Shaping an antibody against a YcfA family protein

The starting design is an antibody Fv that sits across the strands of a YcfA family protein from Bacteria candidate phyla, surrounding a short loop and reaching a helix. All structures and outcomes here are computed predictions, plausible but not verified by measurement.

Target: MPKIPTLKSREVEHILERAGFVFIRQKGSHRMYIQGMRAVVLPWHTKDLRKGTLSNIIARSGLSVEEFLNLR

Starting design: VH: EVQLVQSGAEVKKPGESLKISCKGSGYDSDHLYIGWVRQMPGKGLEWMGVILLWNSFTRYSPSFQGQVTISADKSISTAYLQWSSLKASDTAMYYCARIDFELDDEGYAVLMDVWGKGTTVTVSS VL: QSVLTQPPSASGTPGQRVTISCSGSSSNFGSYNFYWYQQLPGTAPKLFIYRADKRPSGVPDRFSGSKSGTSASLAISGLRSEDEADYYCAAEDYSRNTYVFGTGTKVTVL

The two are predicted to dock like this:
């Protein structure tokens, strides 16, 4: 499995949008993105996302780590 | 106020093409998500796929990939279900449903809370 | 891959409690959000339960849902003649990016 780099919320949002996810709503510090029948909840702040959080987002996007990072 | 109006019943022969429609009304947003559901006579519900009208991005159920075309015209808030060559086994009721989303402190849900009345398609020789 | 299996039928007399099971073959990818739909004869389905145990506005509170692992249950308490319908569970199949309906249960009021 390729190593997961450090990414911020705006970088992840860009990747999700390029993967066809659409922003639906924000509640508190969390944004919801939808593609087909998949949903990803993205913490919205300026700090680096924790590795575990980012790993879960990638898994929920349905992309491999390589596919996800190629959409940067 | 949100409604989905489906096109009328169709009687066709095998090999003919067909395009049925699902028009949304009462929406304030371009984020109209429409799903299609088949119900063969006397059978259960089958998920066919979904389309986001805004960008026409589609996701088919694996069972229906390559069997039917889902498309949209966002300028008239309409989704379509289309066959290039009908088979007798396409005889069914076809429903469309609006997909909405809920996000709260407990999580999210994908909601099909508005349904069309259905379009009956009969394919016989 | 995901299959949601329901008993083909269930029955009760007015006032009784009827339960319907929904058993899924799970994926290791994400958790199931279970849904229940009522379909009265000749009509489109109607959403009755979402996220396993939540009711949309307008659905009577005698309808309740629950979840355990990859399985869900719908309970109808105080059964009424108007509850005679087909009931379908449903869930997202997250790994295949799709949605799945259960096999359906016909509820008969005796």

Numbering runs sequentially along each chain. Binder residues are marked VH or VL, and unmarked residues are the target's.

In CDR-H3, VH F101, VH L103 and VH Y108 cover a hydrophobic surface formed by I24, M32, I34, A39 and V41. Both chains gather around the loop at G36 and M37, while CDR-L3 hydrogen-bonds to R38 and reaches R60.

Round 1. VH E102 only grazes R25 and M32. What does shortening it with VH E102->D do?

Prediction: Predicted affinity is essentially unchanged, and the start remains the working design. The aspartate makes no lasting contact, suggesting that the glutamate contributes little.

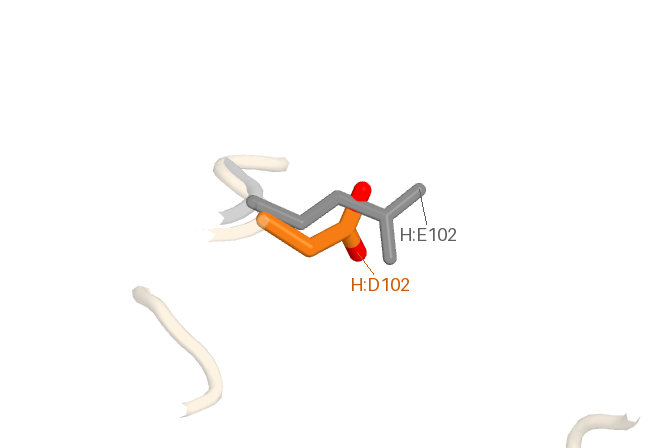
VH E102->D, old side chain gray and new orange, with no target residue (blue in other close-ups) near enough to draw. Here and below, any dashes link polar atoms that lie close in one sampled model; the text follows the consensus of the predictions, so the two can differ.

Round 2. VH F101 lies against I24, M32 and I34, and its backbone hydrogen-bonds to R25. How does VH F101->R fare?

Prediction: It is predicted to bind far worse and is dropped. No reliable pose emerges, but a charged group plausibly suits this hydrophobic patch poorly.

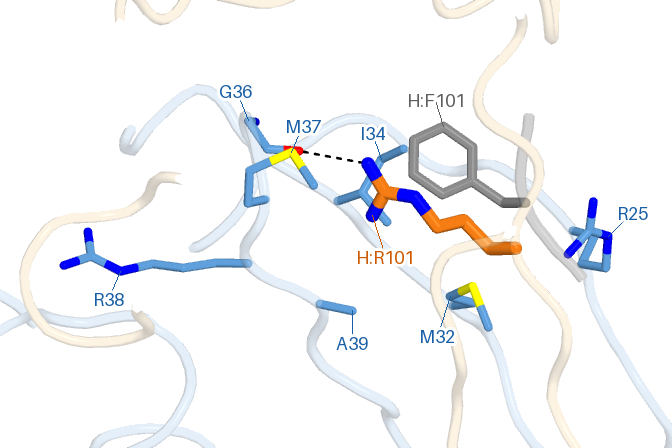
VH F101->R, with target residues including R25, M32 and I34.

Round 3. VH M112 brushes M37, and VL Y99 rests against it. What follows from VH M112->I + VL Y99->D?

Prediction: The pair underperforms in silico and is set aside. The aspartate still meets M37, but the pose shifts, gaining a salt bridge from VH D28 to R25 while losing some packing at I34, Q35 and G36. Charge beside methionine may be unfavorable, though neither mutation is tested alone.

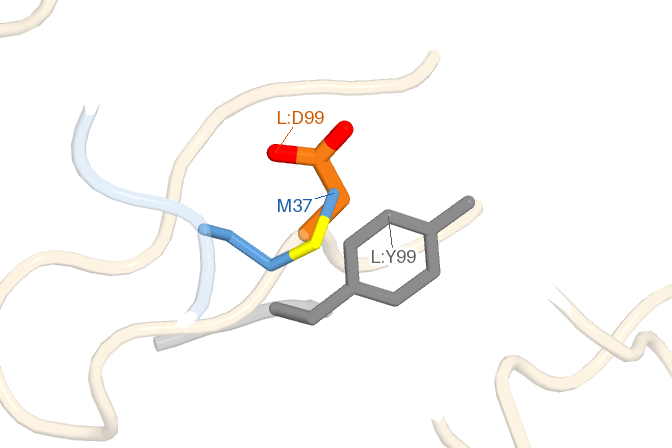
VL Y99->D beside target M37.

Round 4. Neither VH L53 nor VH W54 holds a steady contact with the target. What about VH L53->F + VH W54->R?

Prediction: Predicted affinity increases, and both enter the working design. VH R54 leans on V22 and hydrogen-bonds to the F23 backbone, while VH F53 stays uninvolved. Arginine's reach and hydrogen-bond donors may suit this strand, though the gain belongs to the pair.

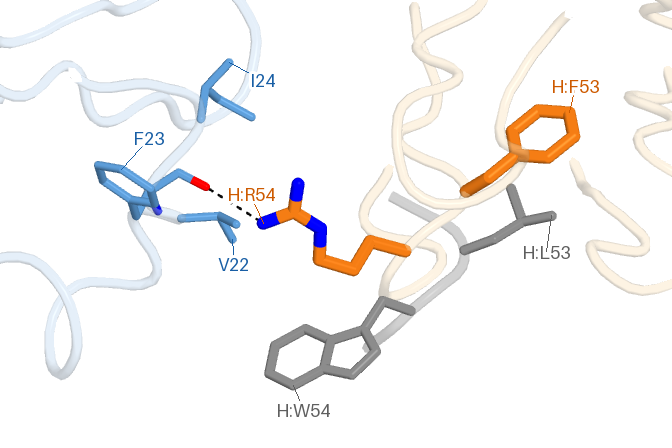
VH L53->F + VH W54->R, with target V22, F23 and I24.

Round 5. VL G30 has no stable target contact. Does VL G30->E matter?

Prediction: It is predicted to strengthen binding and is kept. The glutamate also stays off the target, although VH L103 now reaches R25. The contacts do not readily explain the gain.

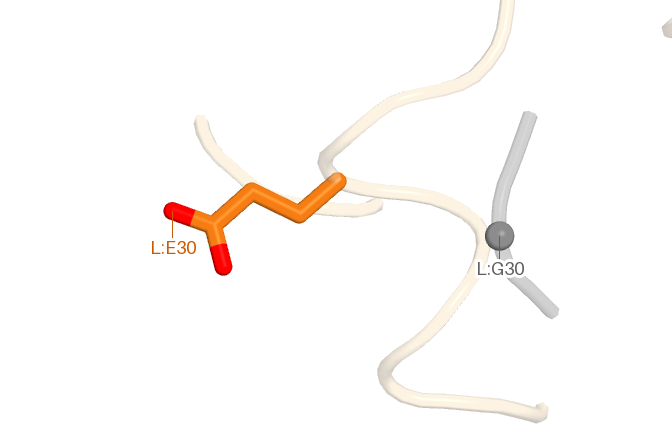
VL G30->E, with no target residue close enough to show.

Round 6. VL Y94 touches R38, A59 and R60, while VL N97 hydrogen-bonds to the backbone of M37 and R38. What happens with VL Y94->F + VL N97->Y?

Prediction: Predicted affinity decreases sharply, so the working design stands. VL F94 loses A59 and R60. VL Y97 trades the asparagine's hydrogen bonds for one to the S61 backbone, and VL S95 releases R38. A bulky ring probably cannot replace a compact amide here, but either mutation may contribute.

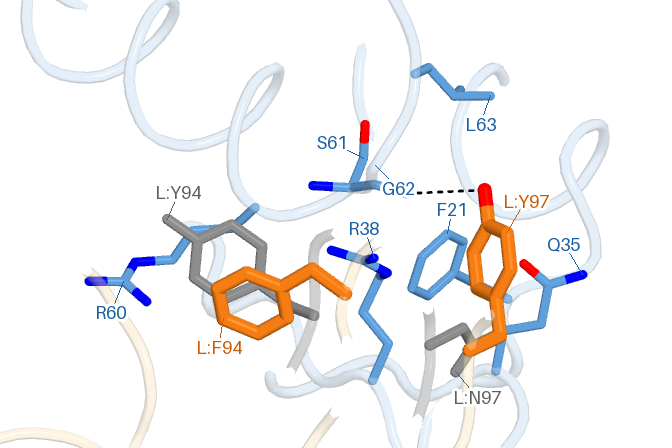
VL Y94->F + VL N97->Y, with target residues including Q35, R38, R60 and S61.

Round 7. VH Y33 covers I34 and hydrogen-bonds to the G36 backbone, while VL Y94 spans R38 and the helix. Where does VH Y33->G + VL Y94->E lead?

Prediction: The variant is inferior by the score and is discarded. The glycine loses contact, and the glutamate keeps only its backbone bond to R38. Lost aromatic packing is the likely cost.

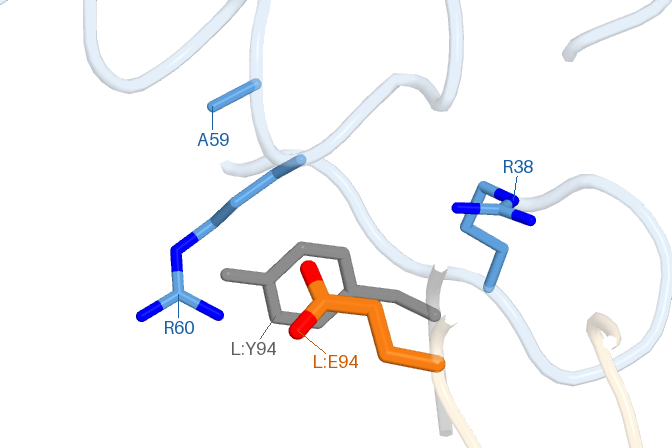
VL Y94->E, with target R38, A59 and R60.

Round 8. VH Y108 sits on M32, A39 and V41 and hydrogen-bonds to R60, which VL Y94 also touches. What comes of VH Y108->S + VL Y94->S?

Prediction: The pair is predicted to weaken binding and is not kept. VH S108 only skims those partners, and VL S94 retains just the backbone bond to R38. Serine offers a hydroxyl but apparently lacks the necessary reach and surface.

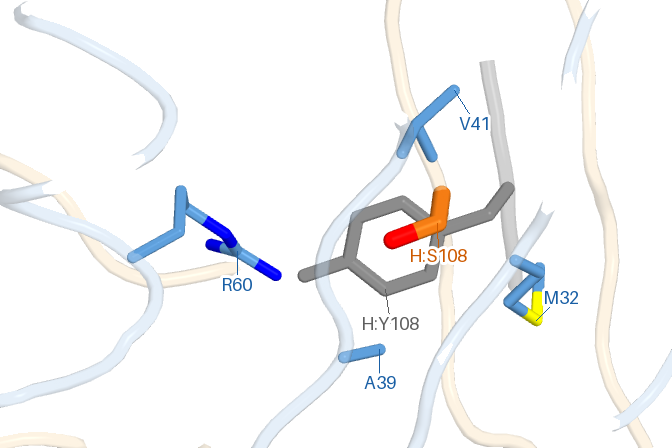
VH Y108->S, with target M32, A39, V41 and R60.

Round 9. VH F101 occupies the patch of I24, M32 and I34, and VL R96 grazes R38. How does VH F101->L + VL R96->M compare?

Prediction: It underperforms the working design in silico and is dropped. Leucine keeps the same partners, while methionine makes no steady contact. The smaller leucine may fill the patch less fully, but this round cannot separate the mutations.

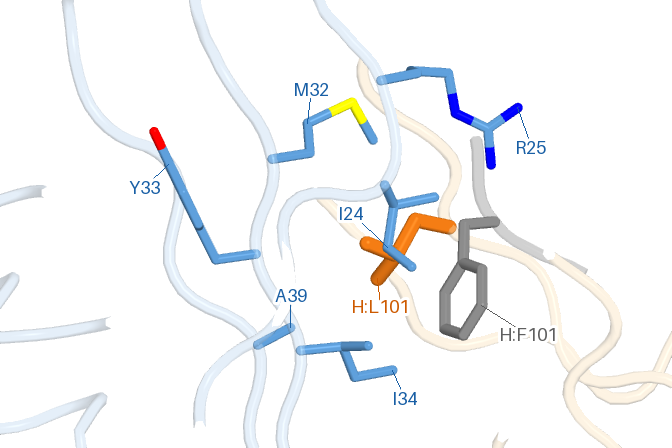
VH F101->L, with target residues including I24, M32 and I34.

Round 10. With VH F101 on that same patch, what does VH F101->L do alone?

Prediction: It is predicted to bind worse, so phenylalanine stays. Leucine again keeps the partners, but neighboring contacts rearrange, with VH Y108 leaving M32. This mutation suffices for a loss, suggesting that the ring's size and flatness matter beyond hydrophobicity.

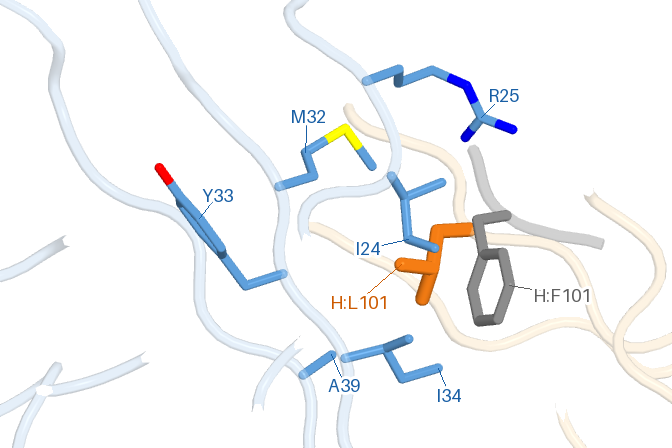
VH F101->L, with target residues including I24, R25, M32 and I34.

Round 11. VL Y94 lies against R38, A59 and R60, and VL N97 bonds to the backbone of M37 and R38. What is the effect of VL Y94->D + VL N97->D?

Prediction: The pair is far inferior by the score and is rejected. VL D94 forms a salt bridge with R60 but loses the ring's packing, while VL D97 retains the asparagine's contacts. Stripping water from the carboxylates may cost more than the bridge returns.

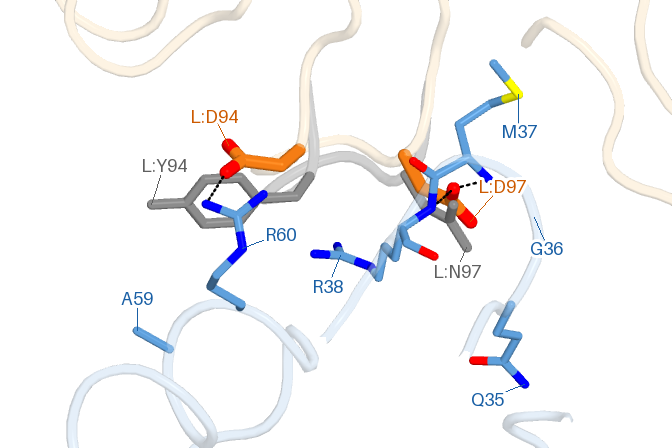
VL Y94->D + VL N97->D, with target residues including M37, R38 and R60.

Round 12. VL T98 lightly touches M37, and VL Y99 presses against it. What does VL T98->P + VL Y99->F bring?

Prediction: Predicted affinity decreases greatly, and neither is kept. Both new residues contact M37, but hydrogen bonds from VL S95 to R38 and VL N97 to M37 disappear. Proline may distort CDR-L3, though the missing tyrosine hydroxyl could also matter.

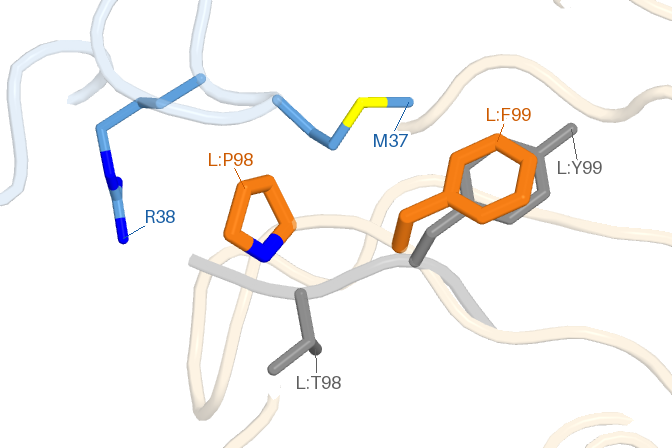
VL T98->P + VL Y99->F, with target M37 and R38.

Round 13. VH L103 nestles among R25, K27, H30, M32 and V41, and VL Y94 meets R38, A59 and R60. How about VH L103->Q + VL Y94->W?

Prediction: This variant is predicted to bind worse and is left behind. Glutamine keeps only K27 and M32, and tryptophan loses A59. A polar amide may fit the leucine's site poorly, and the larger ring may share the blame.

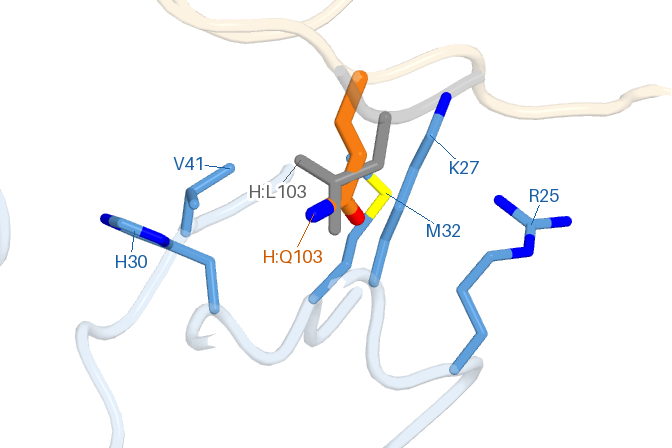
VH L103->Q, with target R25, K27, H30, M32 and V41.

Round 14. VH L111 makes no lasting target contact, and VL S95 bonds to R38 through its own backbone. What results from VH L111->Y + VL S95->I?

Prediction: The pair outperforms the working design in silico and is carried forward. VH Y111 stays off the target, VL I95 keeps the backbone bond, and VL N97 regains a hydrogen bond to Q35. The loops may be better supported, but direct contacts leave the cause unclear.

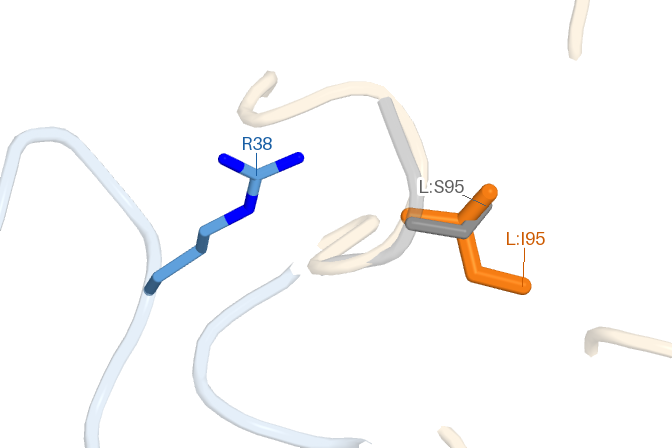
VL S95->I beside target R38.

Round 15. VH F53 has no steady partner on the target, while VH F57 rests on Q35. What does VH F53->L + VH F57->K change?

Prediction: Predicted affinity stays about level, and the working design is retained. Neither new residue holds the target, suggesting that both rings are dispensable, unless opposing effects cancel.

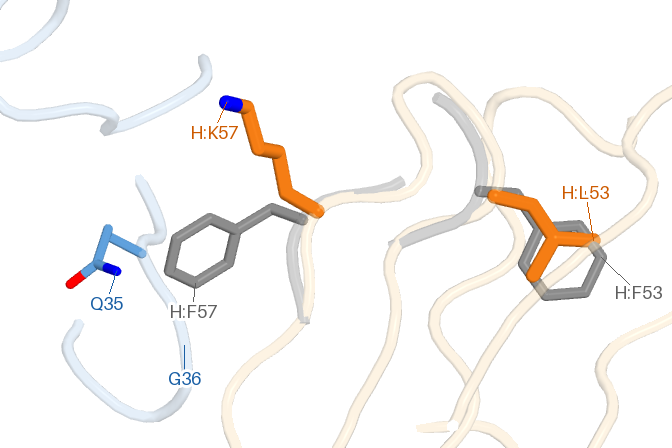
VH F53->L + VH F57->K, with target Q35 and G36.

The best design overall comes from round 14 and carries VH L53->F + VH W54->R + VH L111->Y + VL G30->E + VL S95->I. It is predicted to bind far better than the start, with a confidently modelled interface.

Final design: VH: EVQLVQSGAEVKKPGESLKISCKGSGYDSDHLYIGWVRQMPGKGLEWMGVILFRNSFTRYSPSFQGQVTISADKSISTAYLQWSSLKASDTAMYYCARIDFELDDEGYAVYMDVWGKGTTVTVSS VL: QSVLTQPPSASGTPGQRVTISCSGSSSNFESYNFYWYQQLPGTAPKLFIYRADKRPSGVPDRFSGSKSGTSASLAISGLRSEDEADYYCAAEDYIRNTYVFGTGTKVTVL

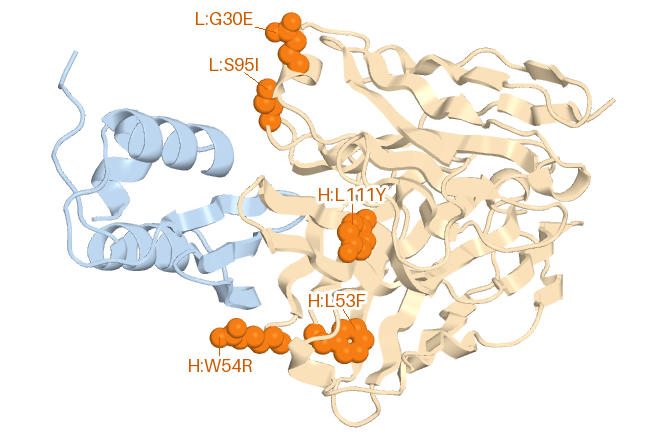
The final complex, target pale blue and binder pale orange, with side chains that differ from the start as orange spheres.

What, then, does this target want? The predictions favor hydrophobic cover for its strands: phenylalanine at VH 101, leucine at VH 103, and tyrosine at VH 108, which also reaches R60. Around the loop and helix they favor tyrosines at VH 33, VL 94 and VL 99, with a small neutral amide at VL 97 for the target's backbone. Among these, only VH 101 is tested alone, so the other preferences are inferred from pairs.

The predictions also favor keeping the peripheral changes, including VH R54 beside the F23 backbone and VL E30 outside the contact surface. They argue against putting charge on hydrophobic patches, shrinking the central aromatic residues, trading packing for a salt bridge, and disturbing the hydrogen bonds between CDR-L3 and target M37 and R38.